Editing a minibinder against an Enterococcus AraC effector-binding domain

The target is an AraC effector-binding domain-containing protein from Enterococcus.

Target sequence: MKTEVIPRQRIFYLRRIGSYGQANQELMMTFKERLKIENLFDKETVIYGIAWSEPNTPKENCIYDVCVTVSAEQKNLKGVKEGEIENGKYANFKVEHTSEAVQEFWTAFMQPDFQKQHSMIIDFKRPILERYAVKHIEAGYCEFCVPIK

Starting binder: MKKKFETIDEVIDELIKLLKEEGYSSDDALVIIYVLRRAMREAKGKKATKEFYQEFKKGFLKAFSKKSKEEREEWFDAFMEELEAEDEDFYQ

The predicted pose of the binder on its target:
């Protein structure tokens, strides 16, 4: 676990509302295909999965965004939304880039004692970020960015 | 193994490469890939992924390559309408 201040970042994104799970993985796969077609997928690319909904949110109302960071000069894409990730302080957890490791992290995060185990104060007003930097994926890992105070 | 088309992702990556090498516009490439992914989903388990991809190239892709600019634009407009409708279906 390492602490990081993530700066404000311009993003392009697609949103899904519904139970977190397989359908979000499908959204991520189609988003990556879109990026490859649009020449927005290279070694410097950073993709986020953003789980906006608080733990107590009914499953059918959960909001998940798949996002790519883009430059201020990048022209908009048809059918893709534009937004930003606000700057903030995060505790970053390095996780093996496998379905099992990602699921294990979410399971651990949902335990009542997670904050105590890691000596942190979670900022529940900001979303958890799943960070998939292409360079890190090539090195075999991804990151969970847990918002902290 | 990395040369085989065992998974949908491997087929999609190869198709993207092919479409770029053959000079398809981004709009046309989006339509073509959308059609392939839908068709593979609908044919779930009926054919090996490699066999399906070869048939797609000989069929839909060959036919699409012969379409006029106006016909391709009609396909793109229909694709955009479906994408907007899928927002409602995905985000229910």
């Amino acid at each position: 676990m390492k602490t990081e201040v993530i700066p404000r970042q311009r993003i392009f994104y697609l949103r899904r509302i519904g139970s977190y799970g397989q359908a979000n993985q499908e959204l991520m796969m189609t988003f990556k295909e879109r990026l490859k077609i649009e020449n927005l997928f290279d070694k410097e690319t950073v993709i986020y999965g953003i789980a906006w909904s608080e733990p107590n949110t009914p499953k059918e109302n959960c909001i998940y965004d798949v996002c790519v960071t883009v430059s201020a000069e990048q022209k908009n894409l048809k059918g893709v939304k534009e937004g930003e990730i606000e700057n903030g302080k995060y505790a970053n957890f390095k996780v093996e880039h496998t379905s099992e490791a990602v699921q294990e992290f979410w399971t651990a995060f949902m335990q009542p004692d997670f904050q105590k185990q890691h000596s942190m104060i979670i900022d529940f007003k900001r979303p958890i970020l799943e960070r998939y930097a292409v360079k890190h994926i090539e090195a075999g890992y991804c990151e969970f960015c847990v918002p902290i105070k | 193994m990395k040369k085989k088309f065992e998974t949908i992702d491997e087929v999609i990556d190869e198709l993207i490469k092919l479409l770029k090498e053959e000079g398809y516009s981004s709009d046309d490439a989006l339509v073509i890939i959308y059609v392939l992914r839908r068709a593979m989903r609908e044919a779930k388990g009926k054919k090996a992924t490699k066999e399906f991809y070869q048939e797609f190239k000989k069929g839909f892709l060959k036919a699409f390559s012969k379409k006029s600019k106006e016909e391709r634009e009609e396909w793109f407009d229909a694709f955009m309408e479906e994408l907007e409708a899928e927002d409602e279906d995905f985000y229910q």

Every structure and outcome here comes from computation, not from experiment.

Step 1. What does K69E, a charge reversal in the binder's helix 4, do? Prediction: a large loss, with no reliable placement of the binder on the target. K69 has no steady contact with the target, so the contacts do not explain this result.

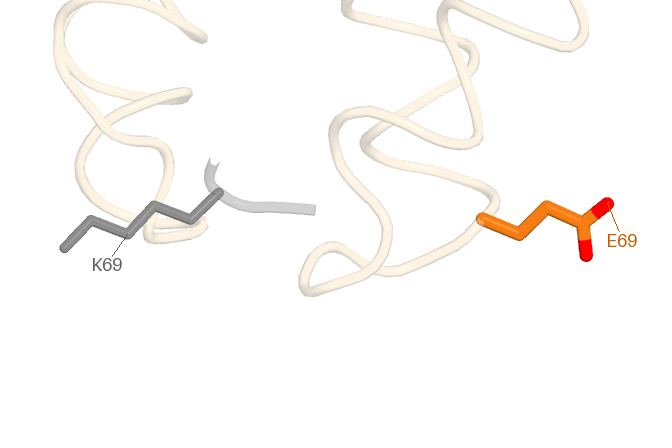
K69E, with no target residue near enough to draw; close-ups show the old side chain in gray, the new one in orange and any target residues in blue. These views use one predicted model apiece and draw its polar contacts as dashes; only those that persist from model to model count as bonds in the text.

Step 2. How does the binder fare with I16E in helix 1, R37E in helix 2 and M80L in helix 4? Prediction: the edits strongly destabilize the modelled complex, and its pose becomes uncertain. Beforehand, I16 rests against target K36 and I37, R37 forms a salt bridge with target E33, and M80 touches target K78. One new glutamate would put charge on a nonpolar contact and the other would face a like charge, though no single edit can be blamed.

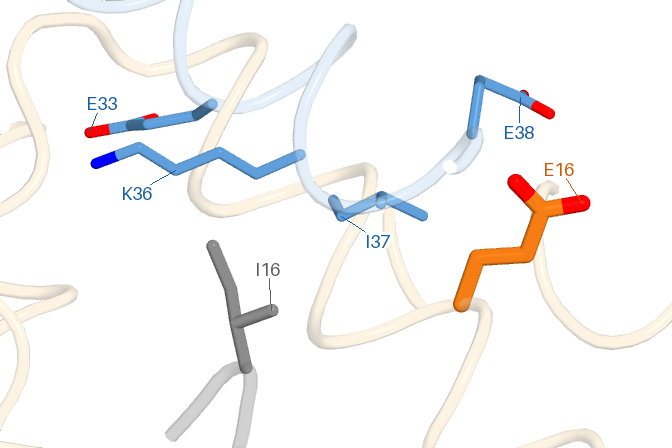
I16E beside target E33, K36, I37 and E38.

Step 3. What if I12F and I16S in helix 1 join F76L in helix 4? Prediction: computed binding is greatly reduced, and no dependable pose emerges. The original I12 lies against target E33, I16 against target K36 and I37, and F76 against target K78. Serine and leucine offer less nonpolar surface than the residues they replace, while phenylalanine may crowd position 12.

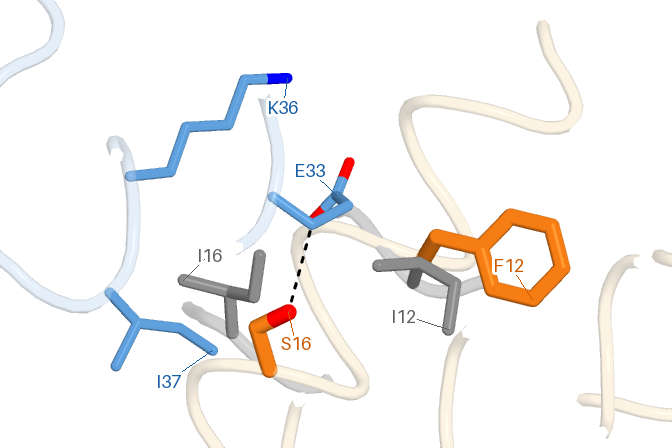
I16S and I12F with target E33, K36 and I37.

Step 4. Do D13W and I16V, both in helix 1, help or hurt? Prediction: the pair underperforms in silico, leaving the binder's position in doubt. Tryptophan cannot keep the salt bridge from D13 to target K36, and valine has one carbon fewer to lay against target K36 and I37. Either change could be responsible.

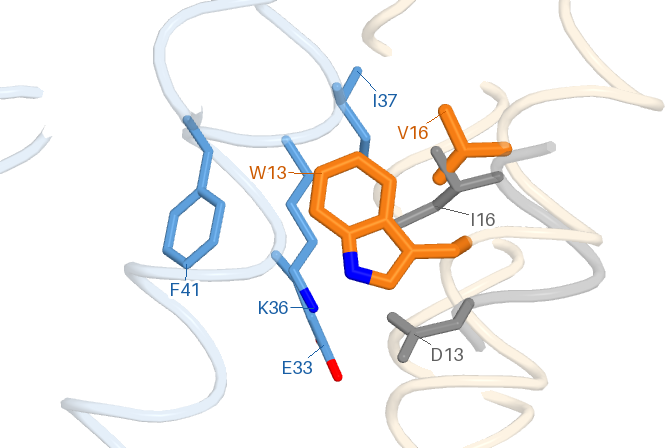
I16V and D13W near target E33, K36, I37 and F41.

Step 5. What comes of E86G, in the loop after helix 4? Prediction: a large gain in modelled binding, making this the working design. E86 has no steady partner, whereas the G86 backbone hydrogen-bonds to target R16. The binder also shifts, bringing its L30, F79 and L83 against target E33, T30 and L27, respectively, while its I16 and I33 leave target I37. Glycine allows backbone angles that other residues resist, which may let the loop and nearby helix settle differently.

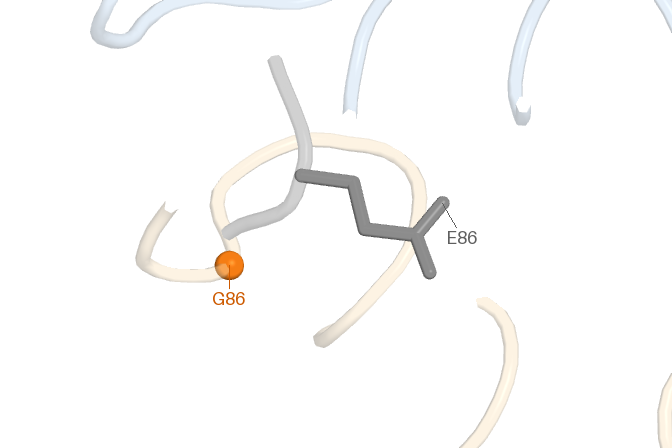
E86G, with no target residue close enough to be shown.

Step 6. And D87K, at the next loop position? Prediction: the edit is expected to be very harmful, and the binder finds no convincing pose. D87 makes no steady target contact in the working design, so no broken interaction accounts for this. Added positive charge might be unwelcome in a loop that approaches target R16.

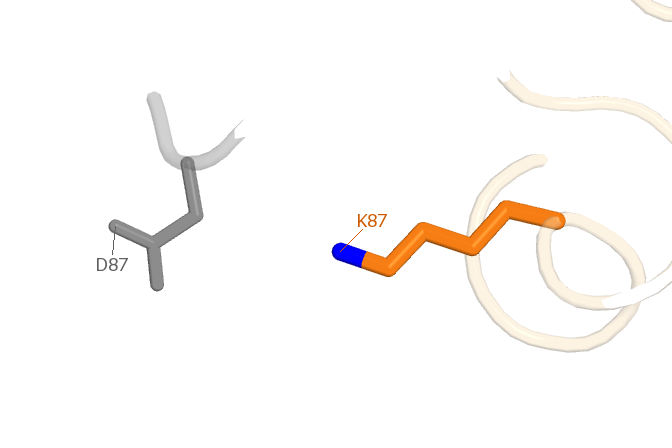
D87K, with no target residue within drawing range.

Step 7. What happens with R37I in helix 2 and Y91K in the terminal loop? Prediction: computed binding falls sharply, with no trustworthy pose. R37 now forms salt bridges with target E26 and E33, lies against target M29 and hydrogen-bonds to target T30. Isoleucine can supply none of the polar interactions. Since Y91 has no steady contact, R37I is the likelier cause, although it is not tested alone.

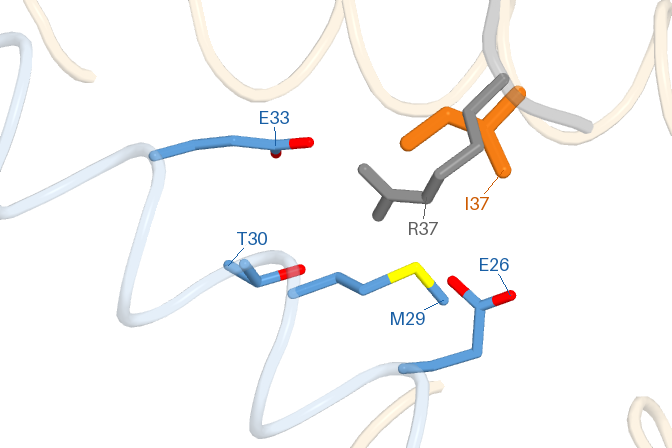
R37I among target E26, M29, T30 and E33.

Step 8. How about R37E together with E84Q in helix 4 and Y91R? Prediction: the variant underperforms badly in silico, and its placement is unresolved. Glutamate at position 37 would face the acidic target E26 and E33, plausibly turning attraction into repulsion. E84 shares a backbone hydrogen bond with target I17, which glutamine could in principle keep, and Y91 has no regular partner to lose.

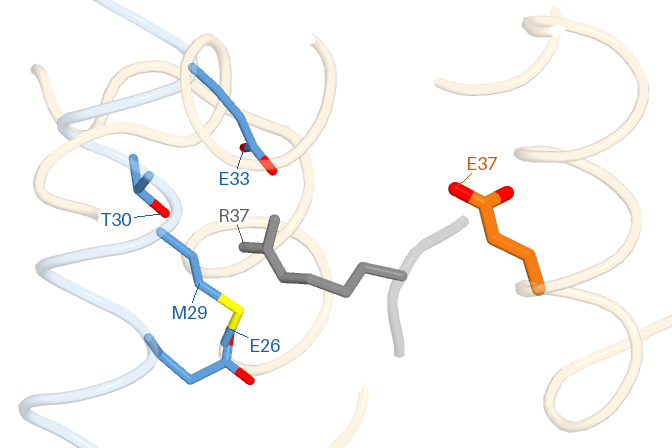
R37E with target E26, M29, T30 and E33.

Step 9. What is the effect of L83R in helix 4? Prediction: it greatly destabilizes the modelled complex. Leucine nestles against target E26, L27 and T30, while arginine only grazes them. Binder A29 gains contact with target I37, but binder L30, F79 and E84 lose their contacts with target E33, T30 and I17, respectively. Despite the nearby glutamate, this site seems to prefer a compact nonpolar side chain.

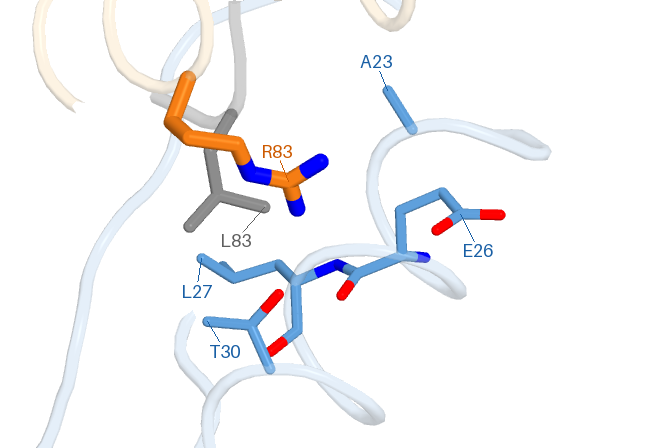
L83R beside target A23, E26, L27 and T30.

Step 10. Where do K20Q in helix 1, I33N in helix 2 and Y91N lead? Prediction: to a large loss in computed binding. K20 hydrogen-bonds to target N39 and the backbone of target K36, and leans on target I37; the shorter Q20 merely brushes the latter two. I33 sits against target E33, where N33 makes only faint contact. Position 91 stays unengaged, and binder G86 loses its bond to target R16. Lost reach and lost nonpolar surface may both contribute.

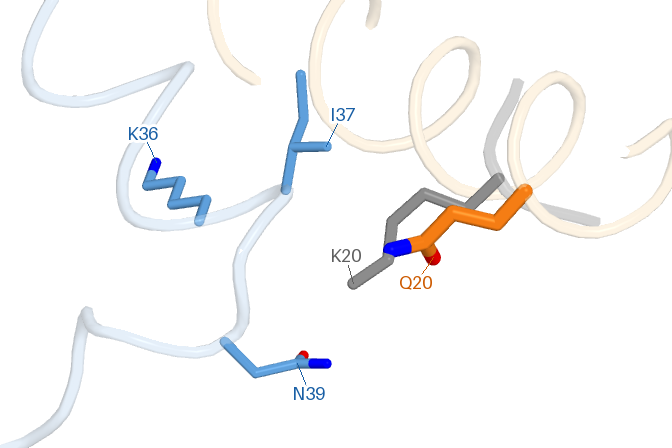
K20Q near target K36, I37 and N39.

Step 11. What follows from E21K in helix 1 and L30F in helix 2? Prediction: the pair outperforms the working design in silico and is carried forward. L30 touches target E33, R34 and I37, whereas F30 lies against target T30 and R34, where a broad ring may suit the threonine methyl and the long arginine side chain. Binder I16 trades target E33 for I37, and binder D27 gains a salt bridge to target K78 while nearing the like charge of target E38. Binder F79 and E84 lose contact with target T30 and I17, respectively. Position 21 has no steady contact either way, but its charge reversal could still contribute.

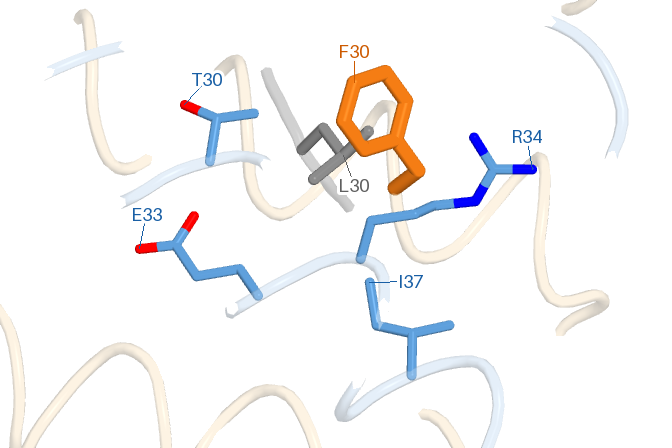
L30F with target T30, E33, R34 and I37.

Step 12. How does R37M combine with M80L and E84Y in helix 4? Prediction: the set is expected to be very harmful, with no well-defined pose. R37 and E84 form salt bridges with target E33 and K81, respectively, and neither uncharged replacement can do so. M80 now lies against target L14 and G79, where branched leucine may fit differently from flexible methionine. These effects cannot be separated.

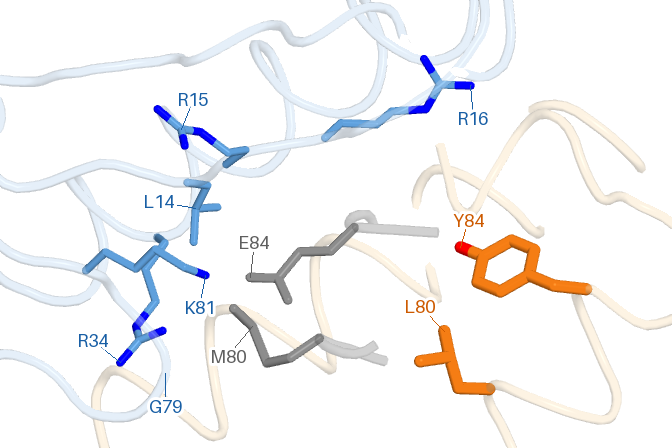
E84Y and M80L near target L14, R15, R16, R34, G79 and K81.

Step 13. What do D13E in helix 1 and D27Q and A29Y in helix 2 bring? Prediction: modelled binding is much reduced, and the binder cannot be placed reliably. D13E lengthens the side chain paired with target K36, and D27Q removes the charge paired with target K78, along with any repulsion from target E38. A29 sits against target I37, so a bulky tyrosine may lack room.

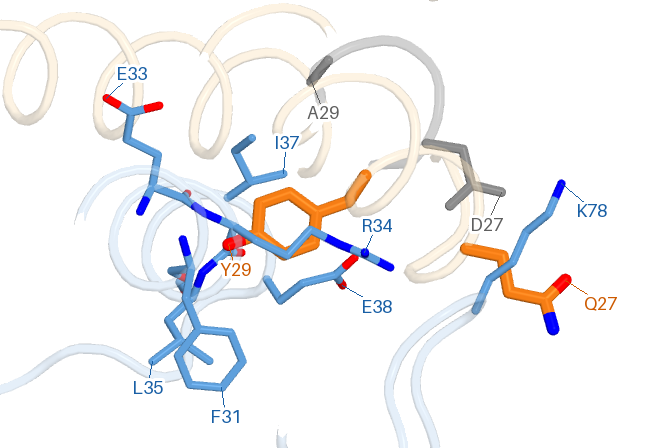
A29Y and D27Q with target residues including R34, I37, E38 and K78.

Step 14. How does K69E behave in the present working design? Prediction: again a large loss, with an uncertain pose. K69 still has no steady target partner. An effect on the binder's own fold or overall charge is possible, but the contacts offer no explanation.

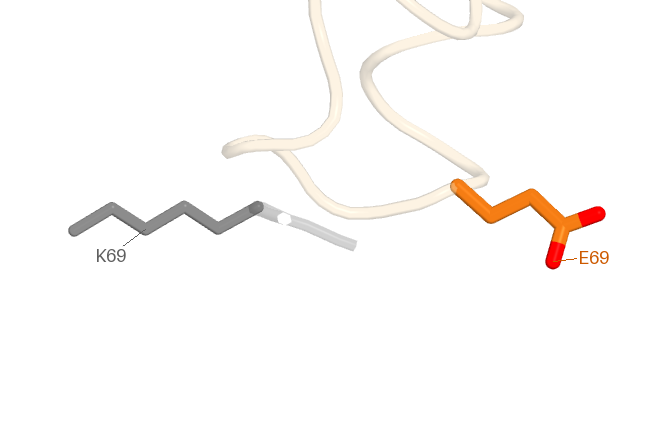
K69E, with no target residue near enough to appear.

Step 15. Does E84D in helix 4 make a difference? Prediction: it destabilizes the modelled complex. E84 reaches target K81 for a salt bridge, while D84 only skims target R15, R16 and I17. A backbone hydrogen bond between binder G86 and target I17 also disappears. The charge is unchanged, so side-chain length probably matters here.

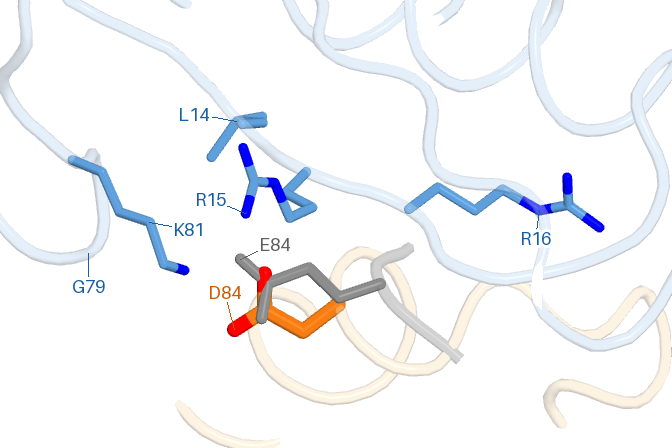
E84D beside target L14, R15, R16, G79 and K81.

Step 16. What results from K17S in helix 1 with S26N and I33V in helix 2? Prediction: computed binding is improved, and all three edits enter the working design. N26 keeps serine's hydrogen bond to target E38 and also rests against target I37 and E38. V33 touches target E33 and I37 just as isoleucine does, and position 17 has no steady contact before or after. The added contact makes S26N a plausible source of the gain, though it is not isolated.

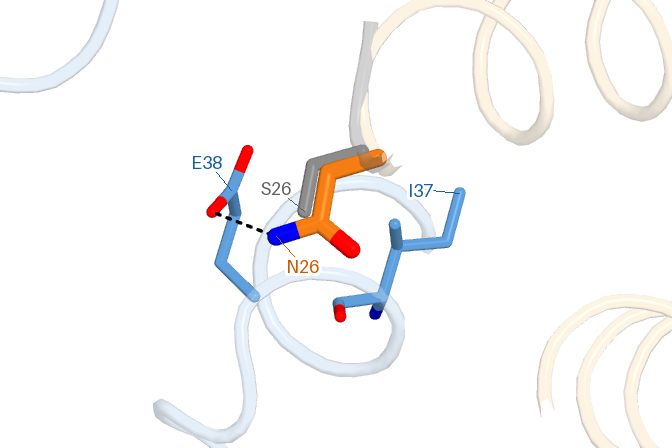
S26N with target I37 and E38.

Step 17. What about E14D in helix 1, L83I in helix 4 and E88G in the terminal loop? Prediction: the edits are expected to be harmless but bring no clear gain, so they are not kept. I83 preserves leucine's contacts with target L27 and T30, consistent with a nonpolar preference. Positions 14 and 88 remain without steady partners. Binder R41 stops resting against target E26, and binder A85 loses its backbone bond to target R16, with little net effect.

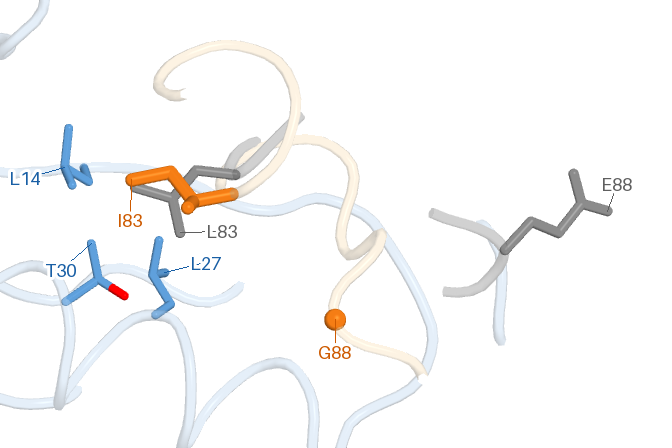
L83I and E88G with target L14, L27 and T30.

The best design comes from step 16. It carries K17S, E21K, S26N, L30F, I33V and E86G, and far outperforms the start in silico.

Final binder: MKKKFETIDEVIDELISLLKKEGYSNDDAFVIVYVLRRAMREAKGKKATKEFYQEFKKGFLKAFSKKSKEEREEWFDAFMEELEAGDEDFYQ

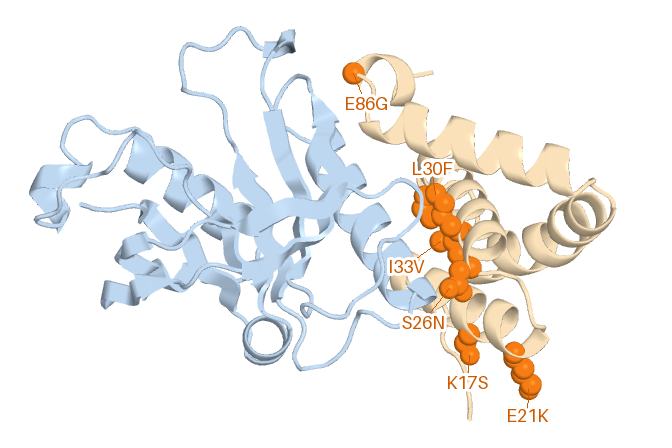
The final complex, with the target in pale blue, the binder in pale orange and side chains that differ from the start as orange spheres.

The predictions favor a binder that covers the target helix from E26 to E38 with nonpolar side chains: I12, I16, A29, F30, valine or isoleucine at 33, and leucine or isoleucine at 83. Around them, binder R37 pairs with target E33, R41 with target E26, D13 with target K36, D27 with target K78 and E84 with target K81, while binder K20 and N26 add hydrogen bonds. Glycine is favored at binder position 86, in a loop whose A85 backbone and D87 side chain engage target R16 in the final model.

Single edits argue against arginine at binder position 83, the shorter acid at 84, lysine at 87 and, for unclear reasons, glutamate at 69. Every variant replacing binder I16 or R37 is also a predicted loss, so both are best retained, although those edits always come with others.